The target is small ribosomal subunit protein bS16 from Pseudomonas syringae pv. syringae: MLTIRLALGGSKKRPFYHLTVTDSRNARDGSHKEQVGFFNPVARGQEIRLSVNEERVNYWLSVGAQTSERVAQLLKEHNKTKAAA

The starting binder is a nanobody of 126 residues: EVQLVESGGGLVQPGGSLRLSCAASGRTSDIIYEAWYRQAPGKGRELVAGILFGTRTLYADSVKGRFTISRDNAKNTLYLQMNSLRPEDTAVYYCVAITVDDDEGNPLSPKASTYWGQGTLVTVSS

This is the structural model for those sequences.
Amino acid sequence: MLTIRLALGGSKKRPFYHLTVTDSRNARDGSHKEQVGFFNPVARGQEIRLSVNEERVNYWLSVGAQTSERVAQLLKEHNKTKAAA
Amino acid sequence: EVQLVESGGGLVQPGGSLRLSCAASGRTSDIIYEAWYRQAPGKGRELVAGILFGTRTLYADSVKGRFTISRDNAKNTLYLQMNSLRPEDTAVYYCVAITVDDDEGNPLSPKASTYWGQGTLVTVSS
């Protein structure tokens, strides 16, 4: 089962997350398929809090990937900011 | 809980055009991704086109330049404009939506849910 989830990419004191596509059918850490964005919960100033590679997310969703709870909320947040356009 | 209803299928000659519609109802504000899939007789279901966040589009190579996916936010309707149709485009076309349903307080946690329409038949034949 393909899933887009958060993976810790920073340190314990300065957390930084990657939106990462994994395949649970292999059930191994080494089965990470692709990083498709990032989430910086401690972003400040001009730092980007949430970045979504829309082309790659589009691809993975189109082939049936699911999302973790945290990623689903982040995608919805991202969508709301774009819908204002 | 989104319901999808496709329409616009039919019989058309090679080189002709059709526009498929997919009317969405229910909790449509939760939709983040929509797509068209198709299934030809005796074959598996394949992606035709997808649209993420209402703006980012993706097309199968076999339909690039001929098909256009779009949506009308006011009508909650997804479209597929099919031009220069070929016999190999003959299939049942399905509308798909992915929703993020985090407002219900579900103890199983919110996640993307996928909804399919019933399909509309497109036949390209002389």

The site is mostly helical. One stretch of the target runs from Glu54 to Ser62, another from Glu69 to Lys82, and the loop between them carries Ala65 and Thr67. The nanobody meets the first stretch with CDR1, CDR2 and its framework residues Tyr37 and Leu47, while all three CDRs reach the second. Numbering is sequential along each chain and follows no antibody scheme.

The structures and effects on binding are all computed, so they are plausible estimates rather than measurements. Each variant is made from and compared with the best design so far, called the reference.

F53V, in CDR2, is predicted to bind more weakly than the starting design. The binder's Phe53 spans both helical stretches, touching the target's Glu54 on one side and Leu75, His78, Asn79 and Lys82 on the other. With valine there is no reliable placement of the nanobody, presumably because a short, branched side chain cannot cover the same ground.

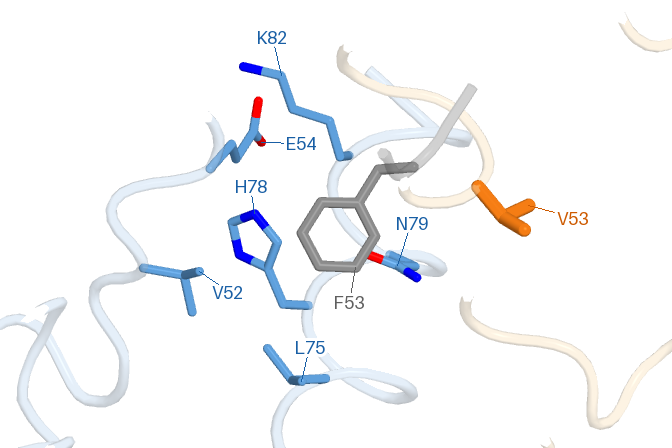
F53V is shown with the old side chain in gray, the new one in orange, and target residues including Glu54, Leu75, His78, Asn79 and Lys82 in blue. In every panel, a dashed line is a polar contact in that particular model; some don't hold up in repeat predictions, and the text doesn't count them.

D102T, in CDR3, leaves predicted affinity about where it was. The binder's Asp102 forms a salt bridge with the target's Lys76, which threonine only grazes. The charge pair seems to contribute little, as is common where water competes for both partners. The reference keeps its aspartate.

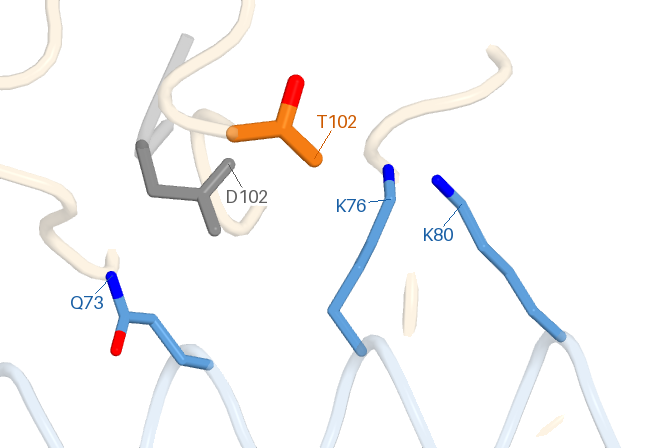
D102T is shown beside the target's Gln73, Lys76 and Lys80.

D102S is expected to make no real difference to affinity. Serine also gives up the salt bridge and hardly reaches the target's Lys76. Since two neutral replacements are tolerated, the charge at this position looks dispensable, though neither is carried forward.

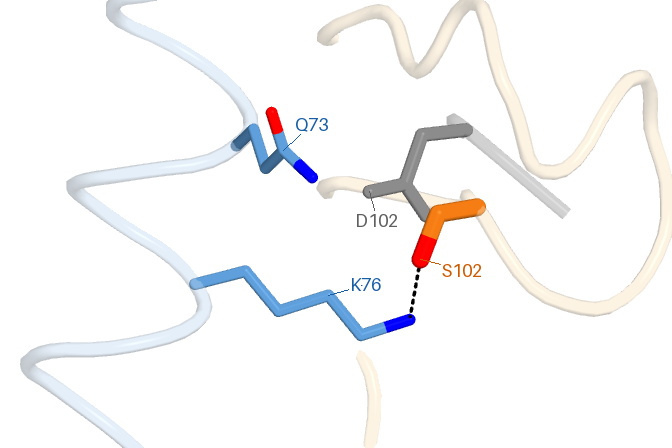
D102S appears with the target's Gln73 and Lys76.

Y33H, in CDR1, underperforms in silico. The binder's Tyr33 rests against the target's Leu61 and Ser62, whereas the histidine variant yields no trustworthy complex. Its smaller, more polar ring may be a poorer cover for the leucine.

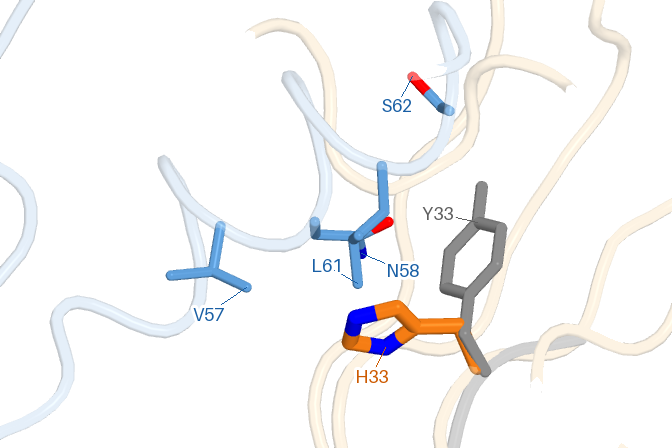
Y33H is laid onto the earlier design's pose, with the target's Val57, Asn58, Leu61 and Ser62.

P110A, in CDR3, is predicted to bind much more tightly. The binder's Pro110 lies against the target's Glu69, while alanine sits about a turn farther along the helix, on Ala72 and Gln73. Proline restricts the backbone, so removing it plausibly lets the loop settle where a methyl group can fit closely. This variant becomes the reference.

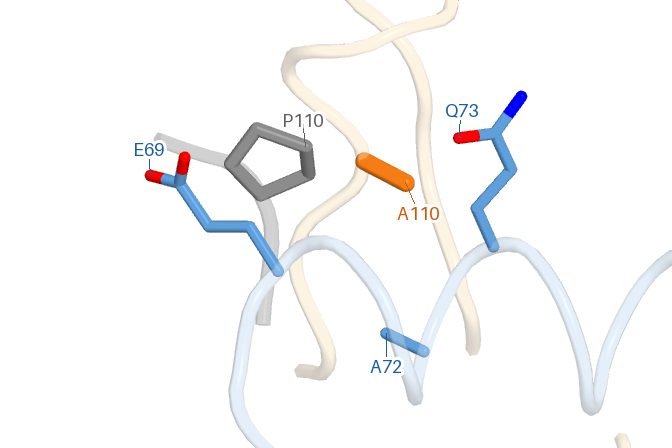
P110A is shown against the target's Glu69, Ala72 and Gln73.

With L52N, in CDR2, predicted affinity is far lower. The binder's Leu52 nestles among the target's Glu54, Val57 and Asn58. Asparagine still touches Glu54 and hydrogen-bonds to Asn58, but it leaves Val57.

The neighbors change too. The binder's Tyr33 trades its contact with the target's Leu61 and a hydrogen bond to Ser62 for contact with Asn58, and the binder's Asp30 loses its salt bridge to the target's Lys76. New contacts between the binder's Tyr37 and the target's Ser62 apparently cannot repay the lost nonpolar packing.

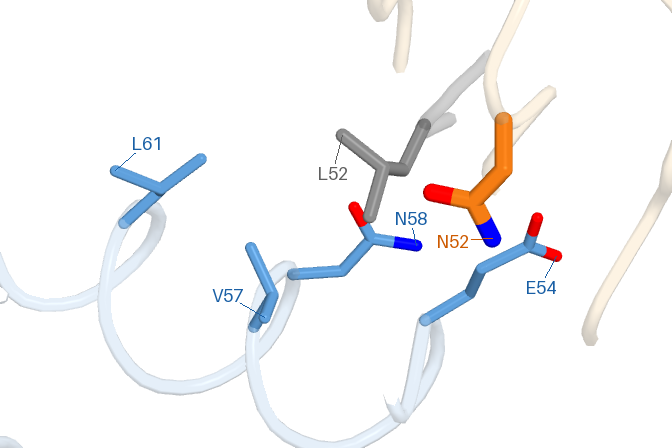
L52N is shown among the target's Glu54, Val57, Asn58 and Leu61.

Y33W is expected to enhance affinity. In the reference, the binder's Tyr33 covers the target's Leu61 and Ser62 and hydrogen-bonds to the serine. Tryptophan keeps the packing and bonds to the target's Asn58 instead. The indole probably suits this spot because it combines a broad nonpolar face with a well-placed NH donor. The reference now carries Y33W+P110A.

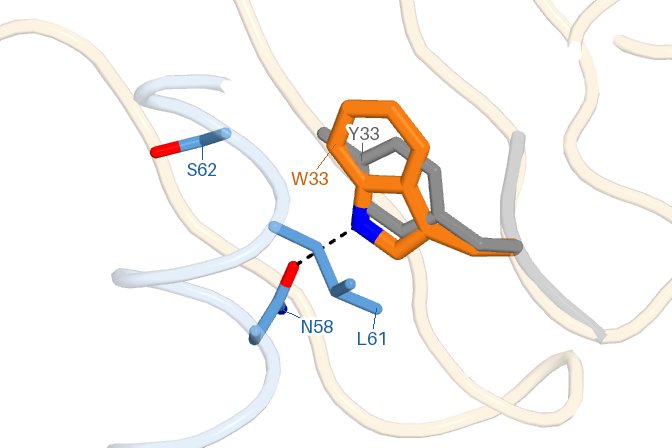
Y33W appears beside the target's Asn58, Leu61 and Ser62.

The F53Y variant is expected to be a much weaker binder. It adds only a hydroxyl to the ring lodged between the target's Glu54 and the stretch from Leu75 to Lys82, yet the complex can no longer be modelled with confidence. The likely reading is that this niche lacks either room or a partner for a polar tip.

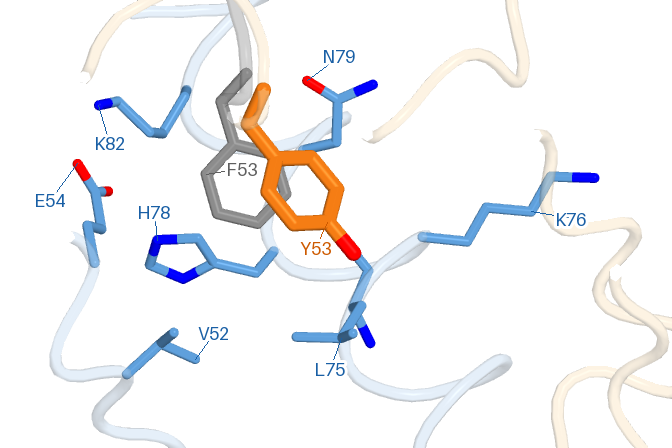
F53Y is laid onto the earlier design's pose, among target residues including Glu54, Leu75, His78, Asn79 and Lys82.

L52N, now in the background containing Trp33, is predicted to reduce affinity sharply. Asparagine retains only a faint contact with the target's Glu54 in place of leucine's packing, and the nanobody shifts. The binder's Trp33 slides off the target's Leu61 onto Asn58, and the binder's Tyr37 gains contacts with the target's Ser62. In CDR1, Asp30 loses its salt bridge to the target's Lys76, and Ile31 its backbone hydrogen bond to the target's Asn79. Leu52 thus seems to help hold the wider interface in register.

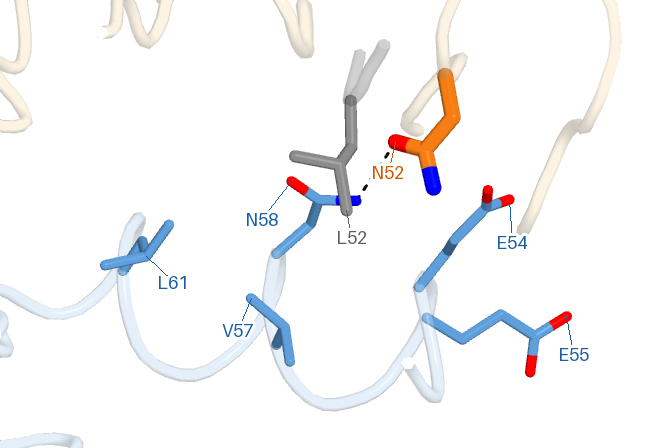
L52N is shown with the target's Glu54, Glu55, Val57, Asn58 and Leu61.

I51Y, in CDR2, underperforms badly in silico. The binder's Ile51 only brushes the target's Asn58, and the tyrosine variant has no dependable pose, so the contacts do not explain the loss. This position usually faces into the nanobody's core, where a bulky ring could disturb the footing of the loop.

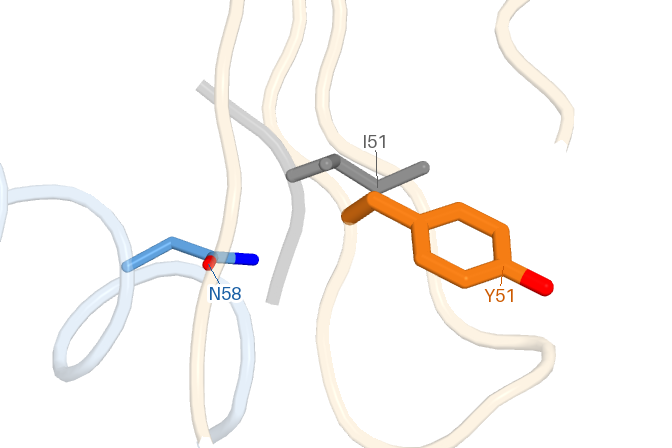
I51Y appears near the target's Asn58.

L52R is predicted to bind far more weakly. Leucine's fit against the target's Glu54, Val57 and Asn58 gives way to an uncertain arrangement. Although arginine could in principle pair with the glutamate, it is probably too long and too polar for the space beside the valine.

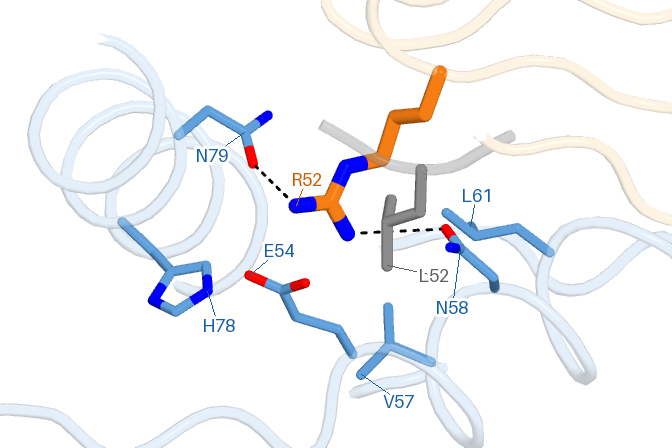
L52R is shown with the target's Glu54, Val57, Asn58, Leu61, His78 and Asn79.

A112V, in CDR3, is expected to reduce affinity. Like alanine, valine makes only glancing contact with the target's Thr67 and Ala72. Elsewhere, the binder's Ile31 and Ile32 lose their hold on the target's Asn79, and the binder's Phe53 parts from the target's Lys82. Branching next to the backbone may nudge the nanobody without adding useful reach.

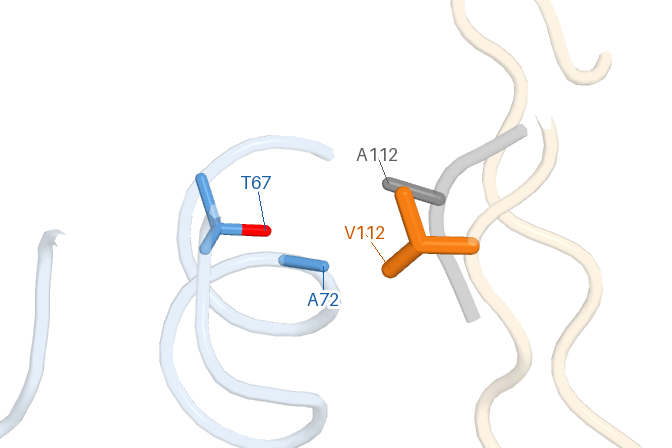
A112V is shown facing the target's Thr67 and Ala72.

For P107S, in CDR3, predicted affinity is essentially unchanged. Serine settles against the target's Gln73, which proline scarcely reaches. The binder's Asp102 also gains packing against the target's Lys76, while the binder's Ile32 loses the target's Asn79. These changes may simply cancel, and the reference keeps Pro107.

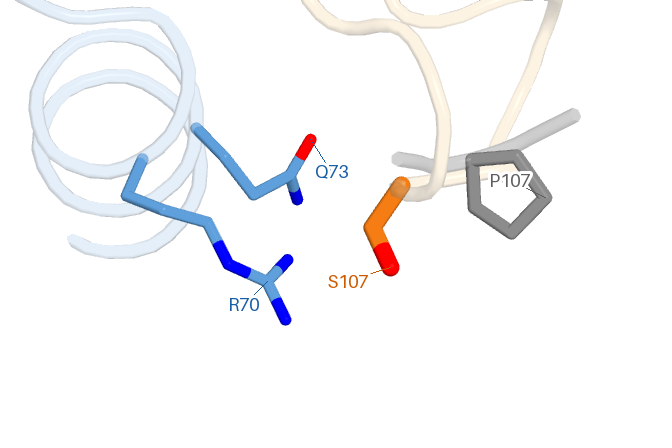
P107S appears with the target's Arg70 and Gln73.

W33F is expected to give a weaker binder. Phenylalanine still lies against the target's Leu61 and Ser62, but it cannot make tryptophan's hydrogen bond to Asn58. That missing bond, perhaps together with the smaller ring, is the likely cost.

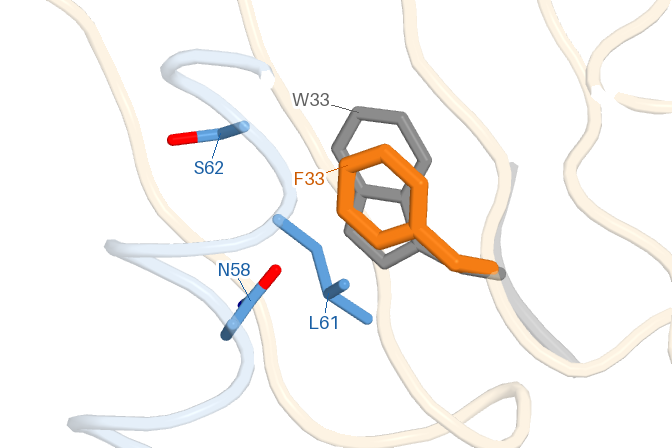
W33F is shown against the target's Asn58, Leu61 and Ser62.

T55V, in CDR2, performs about as well as the reference in silico. Replacing the hydroxyl with a methyl removes a hydrogen bond to the target's Lys82, leaving only marginal contact with that residue and Glu54. A backbone hydrogen bond between the binder's Val100 and the target's Lys76 also goes. Neither bond appears essential, but with nothing gained, Thr55 stays.

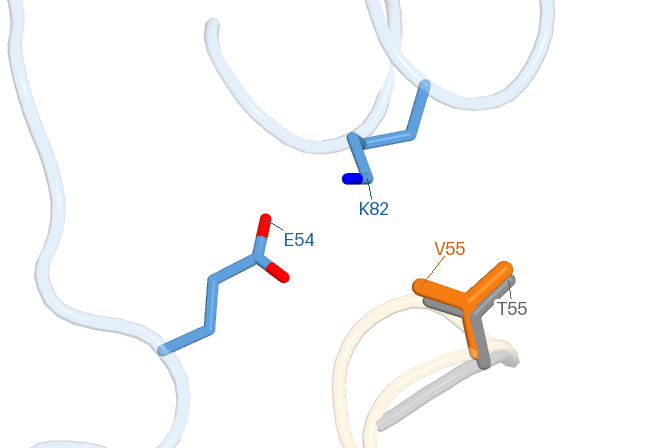
T55V is shown near the target's Glu54 and Lys82.

L52I is expected to reduce affinity greatly. Leucine's contacts with the target's Glu54, Val57 and Asn58 have no counterpart to inspect, because no convincing complex emerges. Isoleucine has the same size and similar hydrophobicity but branches one carbon earlier, which suggests that this position depends on shape as well as nonpolar character.

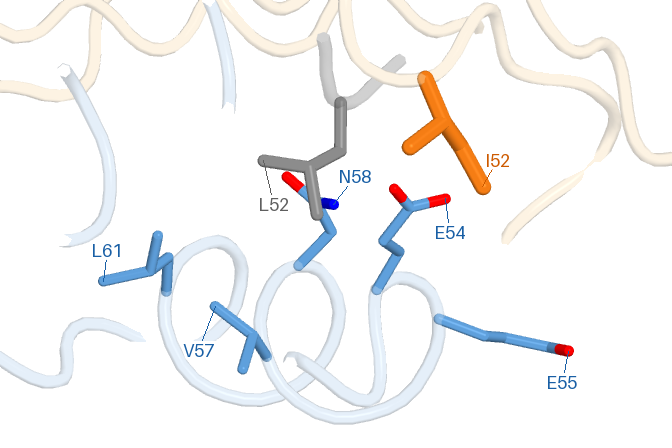
L52I appears among the target's Glu54, Glu55, Val57, Asn58 and Leu61.

With W33K, predicted affinity is much lower. The indole that covers the target's Leu61 and Ser62 and bonds to Asn58 is gone, and the nanobody's position becomes uncertain. Lysine can donate hydrogen bonds, but a flexible, charged chain is presumably no substitute for a flat aromatic surface.

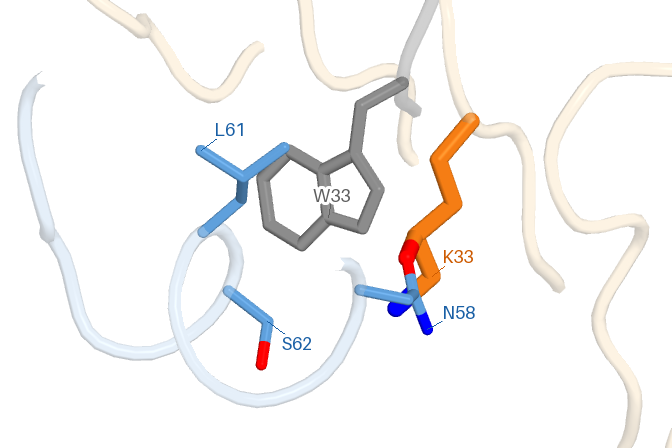
W33K is shown beside the target's Asn58, Leu61 and Ser62.

A112L is predicted to bind more tightly. Where alanine only skims the target's Thr67 and Ala72, leucine makes real contact with Thr67, although the binder's Val100 loses its backbone hydrogen bond to the target's Lys76. Leucine is longer than valine and branches farther from the backbone, which may let it reach the target's loop without unsettling CDR1 and CDR2. The mutation is kept.

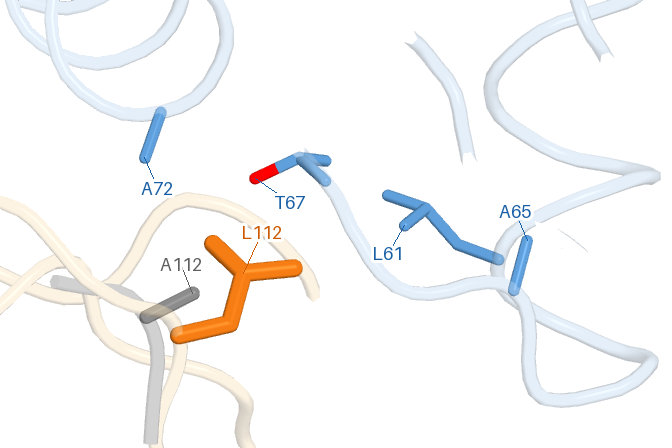
A112L is shown with the target's Leu61, Ala65, Thr67 and Ala72.

The best design is Y33W+P110A+A112L, predicted to bind far more tightly than the start and with a confidently modelled interface: EVQLVESGGGLVQPGGSLRLSCAASGRTSDIIWEAWYRQAPGKGRELVAGILFGTRTLYADSVKGRFTISRDNAKNTLYLQMNSLRPEDTAVYYCVAITVDDDEGNPLSAKLSTYWGQGTLVTVSS

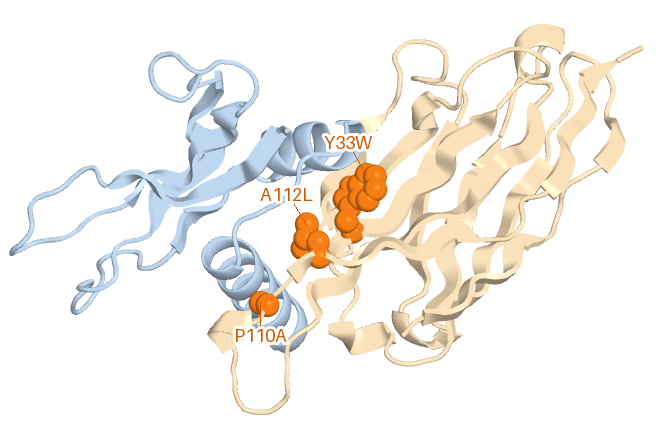
The whole final complex is shown with the target in pale blue, the binder in pale orange, and the side chains changed by Y33W+P110A+A112L as orange spheres.

For this target, the predictions favor closely fitted nonpolar and aromatic side chains at binder positions 33, 52 and 53. Leucine suits position 52, against the target's Val57, and phenylalanine suits position 53, between the helical stretches. At position 33, tryptophan does best, covering the target's Leu61 and Ser62 while hydrogen-bonding to Asn58. In CDR3, the preference is for alanine over proline at 110, against the target's Ala72 and Gln73, and for leucine at 112, reaching the target's Thr67.

The salt bridge from the binder's Asp102 and the hydrogen bond from its Thr55 appear to matter little, and position 107 accepts serine as readily as proline. The predictions argue against polar or charged replacements for Leu52, early branching at 52 or 112, a shorter or hydroxylated side chain at 53, smaller rings or lysine at 33, and a bulky ring at 51.